Engineer: What part of the target does the binder cover?

Analyst: The target is the human-type Costars family protein ABRACL, and the binder is an antibody Fv. The heavy chain does most of the work. Its first loop, CDR-H1, lies over the target's N-terminal stretch around N2, V3 and E6. CDR-H2 sits on the helix running through G48, A52 and R55, and CDR-H3 reaches A40, E44, A45 and L67. The surface is mostly greasy, with charges at E44 and R55.

Engineer: Here are the sequences. H: is the heavy chain and L: the light chain, each numbered straight through from its first residue.
Target: MNVEHEVSLLIDEIRRLGSKNADGKTSVKFGVLFNDDQCANLFEALVGTLKAAKRKKVITFDGELLLQGVHDNVDVVLLQD
Starting design: VH: QVQLVQSGAEVKKPGSSVKVSCKASGGSIELLTISWVRQAPGQGLEWMGWIFPILEMINYAQKFQGRVIITADESSNTAYMELNSLKSEDTAVYYCAKGKLYGTAPEDPSLISFMDIWGQGTMVTVSS VL: DIVLTQTPLSLPVSLGDQASISCRSSQSLVYSGGNNALHWYLQKPGQSPKLLIYKASNRFSGVPDRFSGSGSGTDFTLKISRVEAEDLGVYFCSQSLTSNAITFGAGTKLELK

The predicted pose of the binder on its target:
Amino acid sequence: MNVEHEVSLLIDEIRRLGSKNADGKTSVKFGVLFNDDQCANLFEALVGTLKAAKRKKVITFDGELLLQGVHDNVDVVLLQD
Amino acid sequence: QVQLVQSGAEVKKPGSSVKVSCKASGGSIELLTISWVRQAPGQGLEWMGWIFPILEMINYAQKFQGRVIITADESSNTAYMELNSLKSEDTAVYYCAKGKLYGTAPEDPSLISFMDIWGQGTMVTVSS
Amino acid sequence: DIVLTQTPLSLPVSLGDQASISCRSSQSLVYSGGNNALHWYLQKPGQSPKLLIYKASNRFSGVPDRFSGSGSGTDFTLKISRVEAEDLGVYFCSQSLTSNAITFGAGTKLELK
């Protein structure tokens, strides 16, 4: 198991839960990911997987760390479909 | 399914150090929160600290600050806990445990999770 | 540090009894959304601790429904509706309100009379 696999699972979940934004990219609110039962089962620490994916330039979101209750409305955007 | 397998039992002299390993399988150590908890014979559980490698976060319990070093090595998928300046009261079973992150307080963004998978424990005996 | 006080420290039972274990916190464990950072573990003889209840009232996967957790703020209870042999061992409450000060209760030993 490696970080690449965890990031690939995250991409699938963003596609499943997200929708196209004005720029034509798939986007989902952090709160939607965090509260989803399938995401809760797939990821041990979603915030860590999100940071890994951002470092790899697979996704983008504003800020360094997304926290439940604080950043629920922050958009997580796939950079390439 | 994440699993944690710890290094074997150790017998140490007072004043020495011990380094216990915790190898993860079924998940990447970089994406796990790993806590260390000890239990002296016949006693309760005592949290020592945790590491969350991808965020470069390490926290130590105040009691162990300055004596404990927690690290993770991504290439071997292993976390380590080193306890220095051992005393007889450090005789205990040492557990590693992974957490599942579930939320934070807004004022103090705690990333602490409940500890859902535990290693088998490592007995460390400190005797002269 | 947040102190957790468990009562009783020893709870002798017969199989089939209802059991109730209390955990009291020195300060409120409420965090975002009204959730409580209070968890329950069971350590069976010779084994590592295992998670039973998280966030005060949620049963972890595979935990029988005879276990229930309740409470909020500073007062929490774990109940076992009908004690079975596999339930014997030491029960610990734990709080995780801050990332640098996780603490445990002293434990409650559930044992046969």

Analyst: Every structure and outcome discussed here is computed from predicted complexes and their interfaces, not measured. Whether any design really binds is unknown.

Engineer: The starting design is the incumbent, then. Suppose someone swapped in H:I54R + H:L101N. Would that be an upgrade for binding?

Analyst: No, a large predicted downgrade. In the incumbent, H:I54 in CDR-H2 nestles against target G48 and A52, and its backbone hydrogen-bonds to R55. H:L101 in CDR-H3 covers A45 and shares a backbone-to-backbone hydrogen bond with E44. The variant has no reliable predicted placement, so its new contacts can't be read. A likely factor is that both mutations put polar side chains where greasy ones were packed, with H:R54 also bringing positive charge near R55. The incumbent stays.

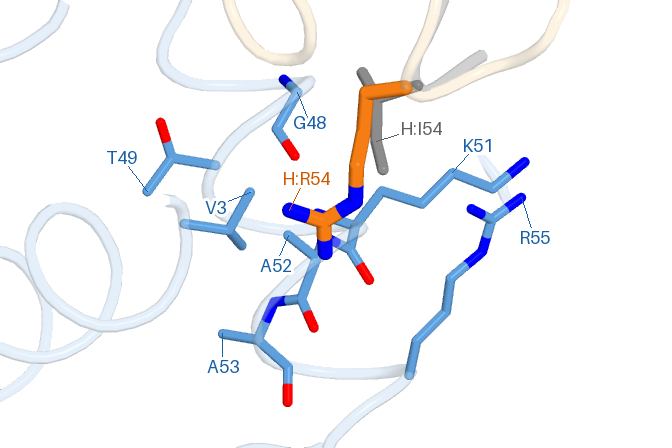
Close-up of H:I54R laid onto the earlier design's pose, with the old side chain gray, the new one orange, and target residues including G48, A52 and R55 blue. The close-ups each come from a single predicted structure, whose polar contacts are dashed; some don't hold up in repeat predictions, and the text doesn't count them.

Engineer: Choose one label for H:L31I + H:I54V + H:G103Y: beneficial, detrimental, or neutral.

Analyst: Detrimental, and strongly so by prediction. H:L31 in CDR-H1 rests on target V3 and E6, H:I54 on G48 and A52, while H:G103 in CDR-H3 only grazes F34 and Q68. The model finds no dependable position for the three replacements. Two of them are mild greasy-for-greasy swaps, so bulk from the tyrosine at 103 is a possible culprit, but nothing isolates it. The incumbent is unchanged.

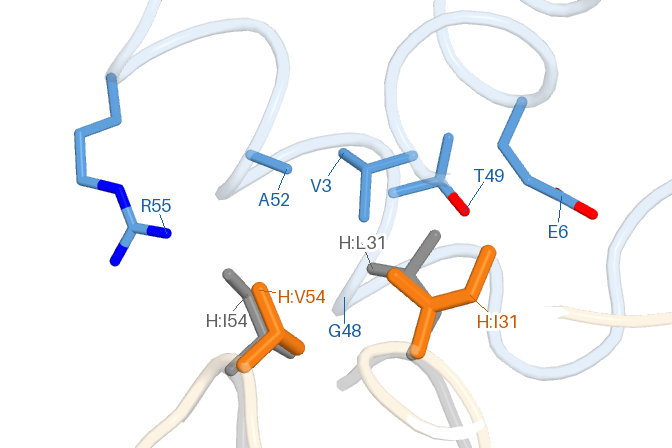
Close-up of H:L31I and H:I54V near target residues V3, E6, G48, A52 and R55.

Engineer: I'm tempted to drop H:Y102F + H:T104L from the panel. Would that mean missing a better binder?

Analyst: Yes, keep it; it is predicted to bind better. Both residues sit in CDR-H3. H:Y102 had only glancing contact with target F34 and Q68, whereas H:F102 packs against A40. H:T104 touched L67; H:L104 covers L65 and L67 and adds a backbone-to-backbone hydrogen bond with Q68. Elsewhere, H:K100 gains a hydrogen bond to the backbone of N41 and L:S32 touches Q68, while H:I54 loses its backbone bond to R55. Greasier side chains plausibly suit this greasy patch, though the two mutations can't be credited separately. This design becomes the incumbent.

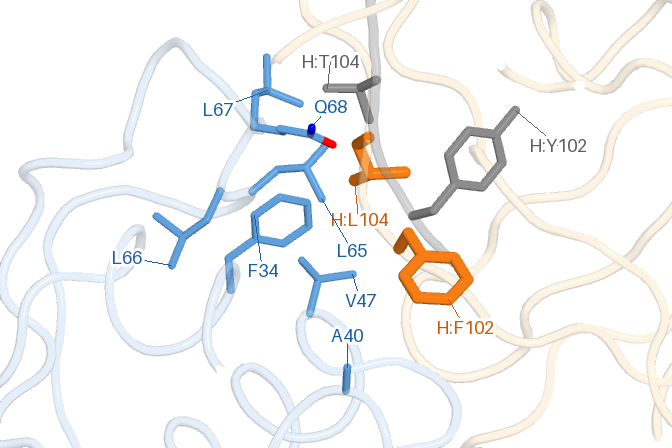
Close-up of H:Y102F and H:T104L near target residues F34, A40, L65, L67 and Q68.

Engineer: Working from that design, can H:L31K + H:I54F + H:G103V be regarded as beneficial for engagement of the target?

Analyst: No, it is predicted to be detrimental, by a wide margin. H:L31 sits on target V3 and E6, and H:I54 now packs on G48, K51 and A52. H:G103 still makes only marginal contact with F34 and Q68. No trustworthy pose emerges for the variant. The lysine would place a charge beside greasy V3, and the phenylalanine is larger than the isoleucine it replaces; either could hurt, but the trio can't be untangled. The incumbent stands.

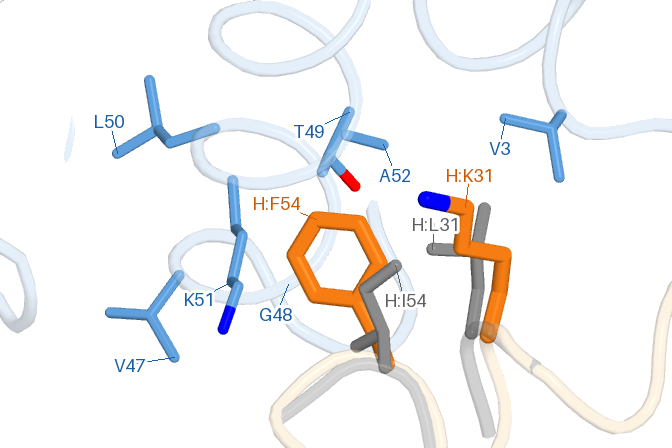
Close-up of H:L31K and H:I54F laid onto the earlier design's pose, near target residues V3, G48, K51 and A52.

Engineer: If you can, please tell me: with the H:G26R + H:G99R + H:L104Y variant, does the binder become less sticky toward the target?

Analyst: Yes, less sticky by prediction. H:G26 in CDR-H1 and H:G99 in CDR-H3 are small residues brushing target M1 and E44. H:L104 does more, covering L65 and L67 and bonding through its backbone to Q68. The replacements can't be placed with confidence. All three are bulkier than what they replace, so crowding is a reasonable guess, with no way to say where. The incumbent carries on.

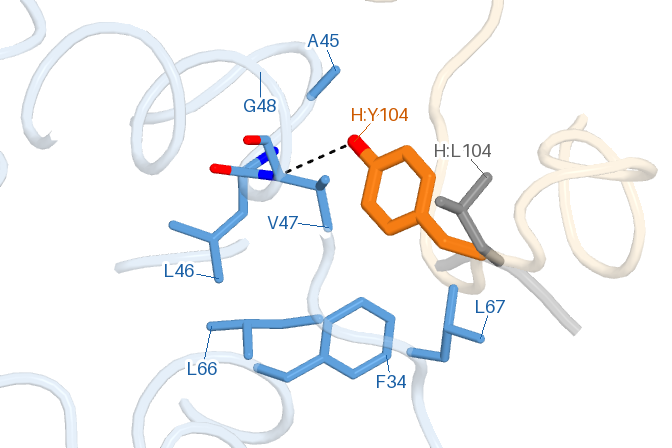
Close-up of H:L104Y near target residues F34, V47, L66 and L67.

Engineer: With respect to the target, is H:F102Y + H:L104D predicted to be an improvement on the running best?

Analyst: No, a large step backward. H:F102 packs on target A40, and H:L104 on L65 and L67. The predicted pose of the variant is too uncertain to show what replaces those contacts. An aspartate facing two leucines would bury a charge in a greasy spot, which probably hurts. H:Y102 was already present in the starting design, but its share of this loss is unknown. The incumbent holds.

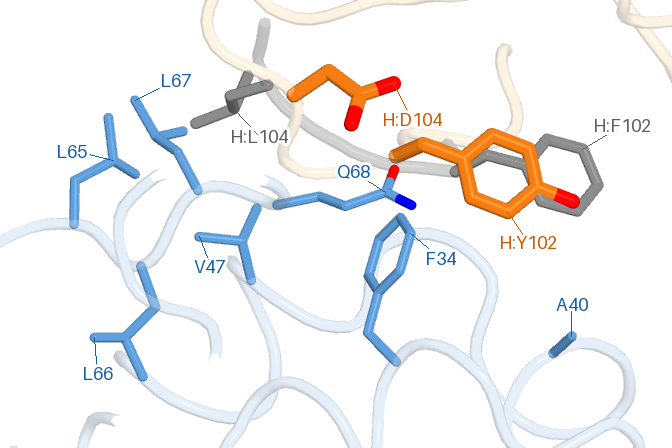
Close-up of H:F102Y and H:L104D near target residues A40, L65, L67 and Q68.

Engineer: Suppose someone swapped in H:L31A + H:L55I. Would that be an upgrade?

Analyst: No, a predicted downgrade. H:L31 touches target V3 and E6; H:L55, in CDR-H2, packs on K51 and L65. The variant's own contacts are unresolved. Alanine is much smaller than leucine and would probably cover less of V3, while the isoleucine keeps the same size and greasiness with a different shape. The pair doesn't reveal which matters more. No change to the incumbent.

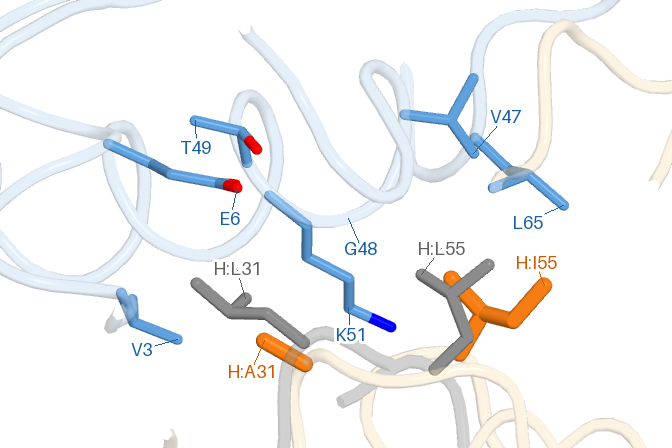
Close-up of H:L31A and H:L55I near target residues V3, E6, K51 and L65.

Engineer: One label for H:I54D + H:K100M: beneficial, detrimental, or neutral?

Analyst: Detrimental, with a large predicted loss. H:I54 packs on target G48, K51 and A52. In CDR-H3, the side chain of H:K100 hydrogen-bonds to the backbone of A40, N41 and F43. The model gives no firm placement for either replacement. Methionine can't supply those side-chain hydrogen bonds, and aspartate swaps a greasy contact for a charged one, so both are plausible contributors. The incumbent remains.

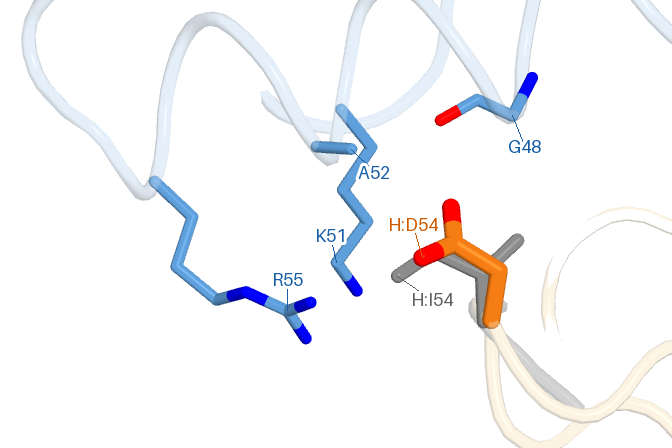
Close-up of H:I54D laid onto the earlier design's pose, near target residues G48, K51, A52 and R55.

Engineer: I'm tempted to drop H:S28G + H:L104D. Would that mean missing a better binder?

Analyst: No, drop it; predicted binding declines sharply. H:S28 in CDR-H1 meets target M1 through a backbone-to-backbone hydrogen bond, which glycine could in principle also make. H:L104 covers L65 and L67. Again the variant's pose is unsettled. H:L104D is the mutation shared with an earlier large loss, so the charge among leucines is the stronger suspect, though still not isolated. The incumbent stays put.

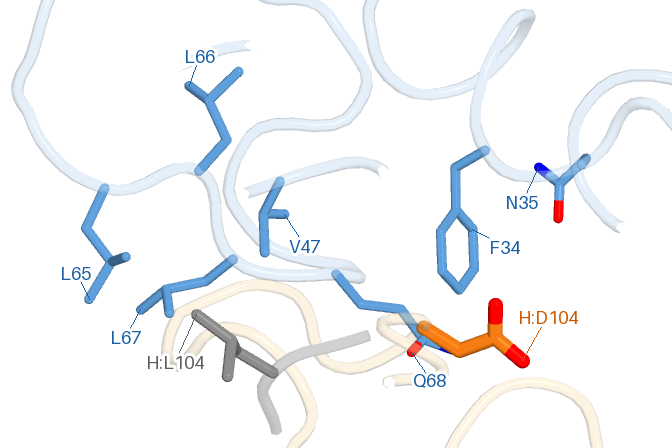
Close-up of H:L104D laid onto the earlier design's pose, near target residues F34, L65, L67 and Q68.

Engineer: Can H:E30R + H:P109E + L:Y31L be regarded as beneficial for engagement?

Analyst: No, it is predicted to be strongly detrimental. H:E30 in CDR-H1 forms a salt bridge with target R55 in the incumbent. L:Y31 in CDR-L1 packs on Q68, and H:P109 in CDR-H3 has no lasting contact. The replacements aren't confidently placed. Arginine at 30 would set positive against positive at R55, a likely penalty, but the other two mutations came along with it. The incumbent is kept.

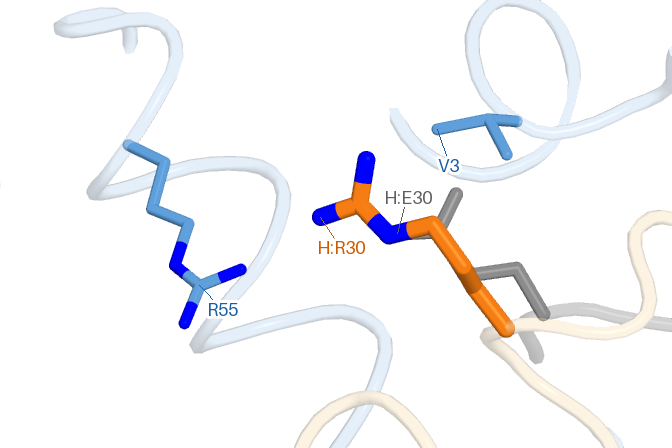
Close-up of H:E30R near target residues V3 and R55.

Engineer: With H:L55Y + H:K100R, does the binder become less sticky?

Analyst: No, about equally sticky by prediction. H:Y55 keeps the packing on target K51 and L65, adds V47, and its side chain hydrogen-bonds to the backbone of V47 and E64. H:R100 keeps hydrogen bonds to the backbone of A40 and N41, loses the one to F43, and gains a salt bridge with E44. L:S32 lets go of Q68. Gains and losses may offset, since both new side chains preserve much of the old chemistry. With no clear gain, the incumbent isn't replaced.

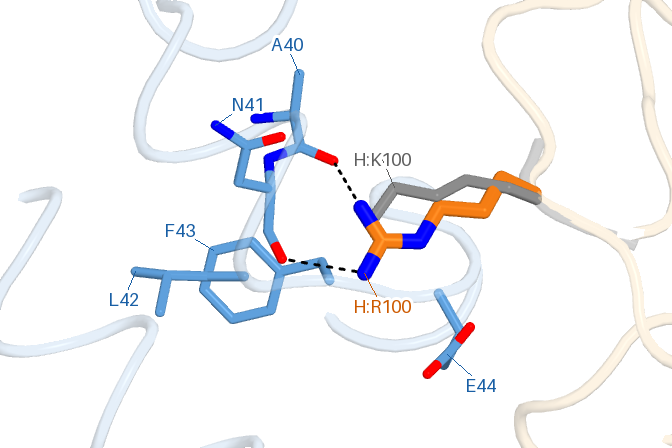
Close-up of H:K100R near target residues A40, N41, F43 and E44.

Engineer: Is H:L101I + H:L104R predicted to be an improvement on the running best?

Analyst: No, a step backward. H:L101 covers target A45 and pairs backbone-to-backbone with E44; H:L104 packs on L65 and L67. Neither replacement has a clear predicted position. The isoleucine is a gentle change, while arginine brings charge and length to a greasy patch, making it the likelier problem. The incumbent survives.

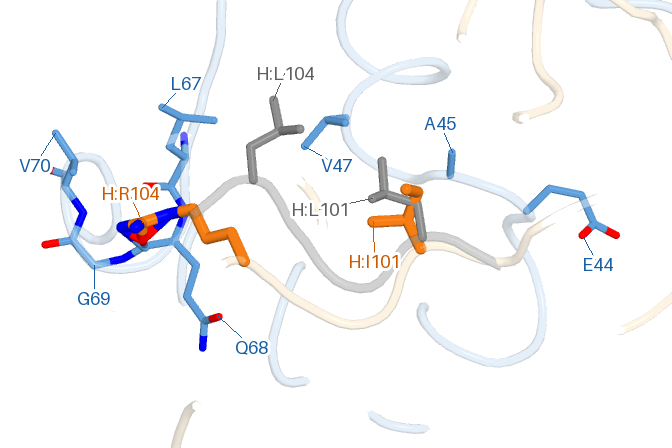
Close-up of H:L101I and H:L104R near target residues E44, A45, L67 and Q68.

Engineer: Suppose someone swapped in H:L55F + H:L101V + H:L104V. An upgrade?

Analyst: Yes, a predicted upgrade. H:F55 still packs on target K51 and L65 and now reaches V47 and G48. H:V101 keeps both the A45 contact and the backbone bond with E44. H:V104 still covers L65 and L67 but gives up the backbone bond with Q68. The wider greasy contact from the phenylalanine may outweigh that loss, though the three mutations arrive together. This is the new incumbent.

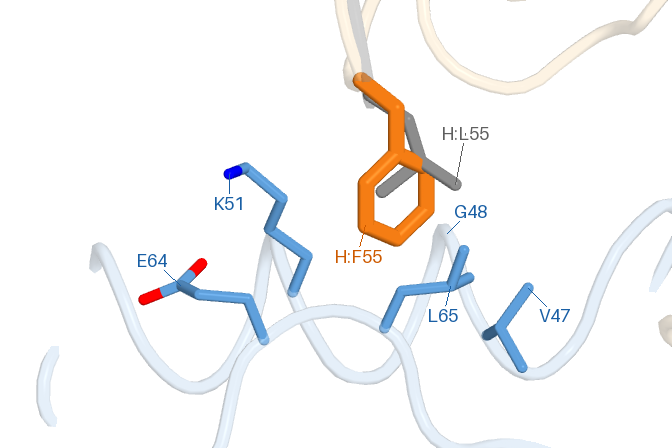
Close-up of H:L55F near target residues V47, G48, K51, E64 and L65.

Engineer: On top of that, one label for H:E56D + H:D116N?

Analyst: Beneficial, and by a large predicted margin. H:D116 in CDR-H3 sat close to target E44, negative facing negative; H:N116 just skims E44 without the charge. In CDR-H2, neither H:E56 nor H:D56 holds a steady contact. H:V104 gains F34 and a backbone hydrogen bond to Q68, while H:F52 loses V47. Relief of the repulsion at E44 is a plausible reason, but the pair isn't separated. This design takes over as the incumbent.

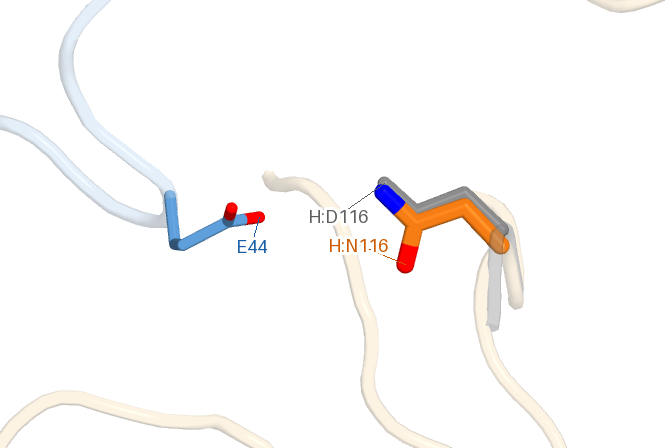
Close-up of H:D116N near target residue E44.

Engineer: Would dropping H:S28A + L:F60Y mean missing a better binder?

Analyst: No, drop it; predicted binding falls sharply. H:A28 keeps the backbone bond with target M1 and even packs on N2. L:F60 in CDR-L2 has no steady contact before or after the change to tyrosine. The one listed loss is H:V104 against F34, which seems too small to account for the drop, so the contacts leave it largely unexplained. The incumbent stays.

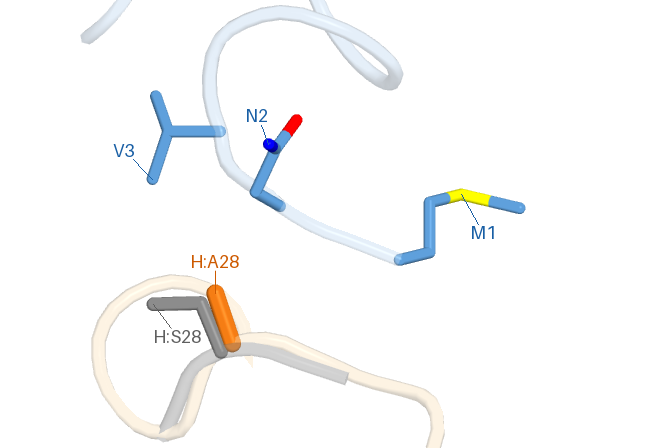
Close-up of H:S28A near target residues M1, N2 and V3.

Engineer: Which design is the overall best, and what is its sequence?

Analyst: The one that brought in H:E56D + H:D116N. It also carries H:L55F, H:L101V, H:Y102F and H:T104V, and is predicted to be far better than the starting design, with a confident interface.
Final design: VH: QVQLVQSGAEVKKPGSSVKVSCKASGGSIELLTISWVRQAPGQGLEWMGWIFPIFDMINYAQKFQGRVIITADESSNTAYMELNSLKSEDTAVYYCAKGKVFGVAPEDPSLISFMNIWGQGTMVTVSS VL: DIVLTQTPLSLPVSLGDQASISCRSSQSLVYSGGNNALHWYLQKPGQSPKLLIYKASNRFSGVPDRFSGSGSGTDFTLKISRVEAEDLGVYFCSQSLTSNAITFGAGTKLELK

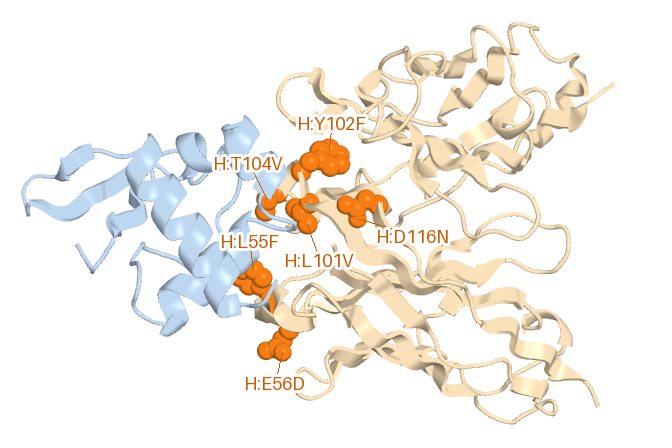
The whole final complex, with the target pale blue, the binder pale orange, and the side chains that differ from the start shown as orange spheres.

Engineer: So what does this target want from a binder?

Analyst: The predictions favor greasy side chains in the middle and well-matched charges around them. At H:104, leucine and valine appear in the improved designs, covering target L65 or L67; aspartate, arginine and tyrosine appear only in losing ones, so avoid charge there and be wary of bulk. H:55 favors a broad, greasy or aromatic residue over K51 and L65: phenylalanine came with a gain, tyrosine with no change. H:101 accepts valine against A45.

Keep H:I54 on the 48-to-52 helix face and H:L31 on V3. Every package that altered either one lost, even with mild swaps, though never in isolation. H:G103 is also best left alone, with the same doubt.

For charge, target E44 favors a positive partner such as H:K98 and no negative neighbor, which fits the gain that came with H:D116N. H:K100 suits the exposed backbone around A40 and N41; arginine seems tolerable, while methionine came with a loss. H:E30 matches R55, so a positive residue there looks risky. Finally, treat H:S28 with caution: both packages that changed it lost, and the contacts don't say why.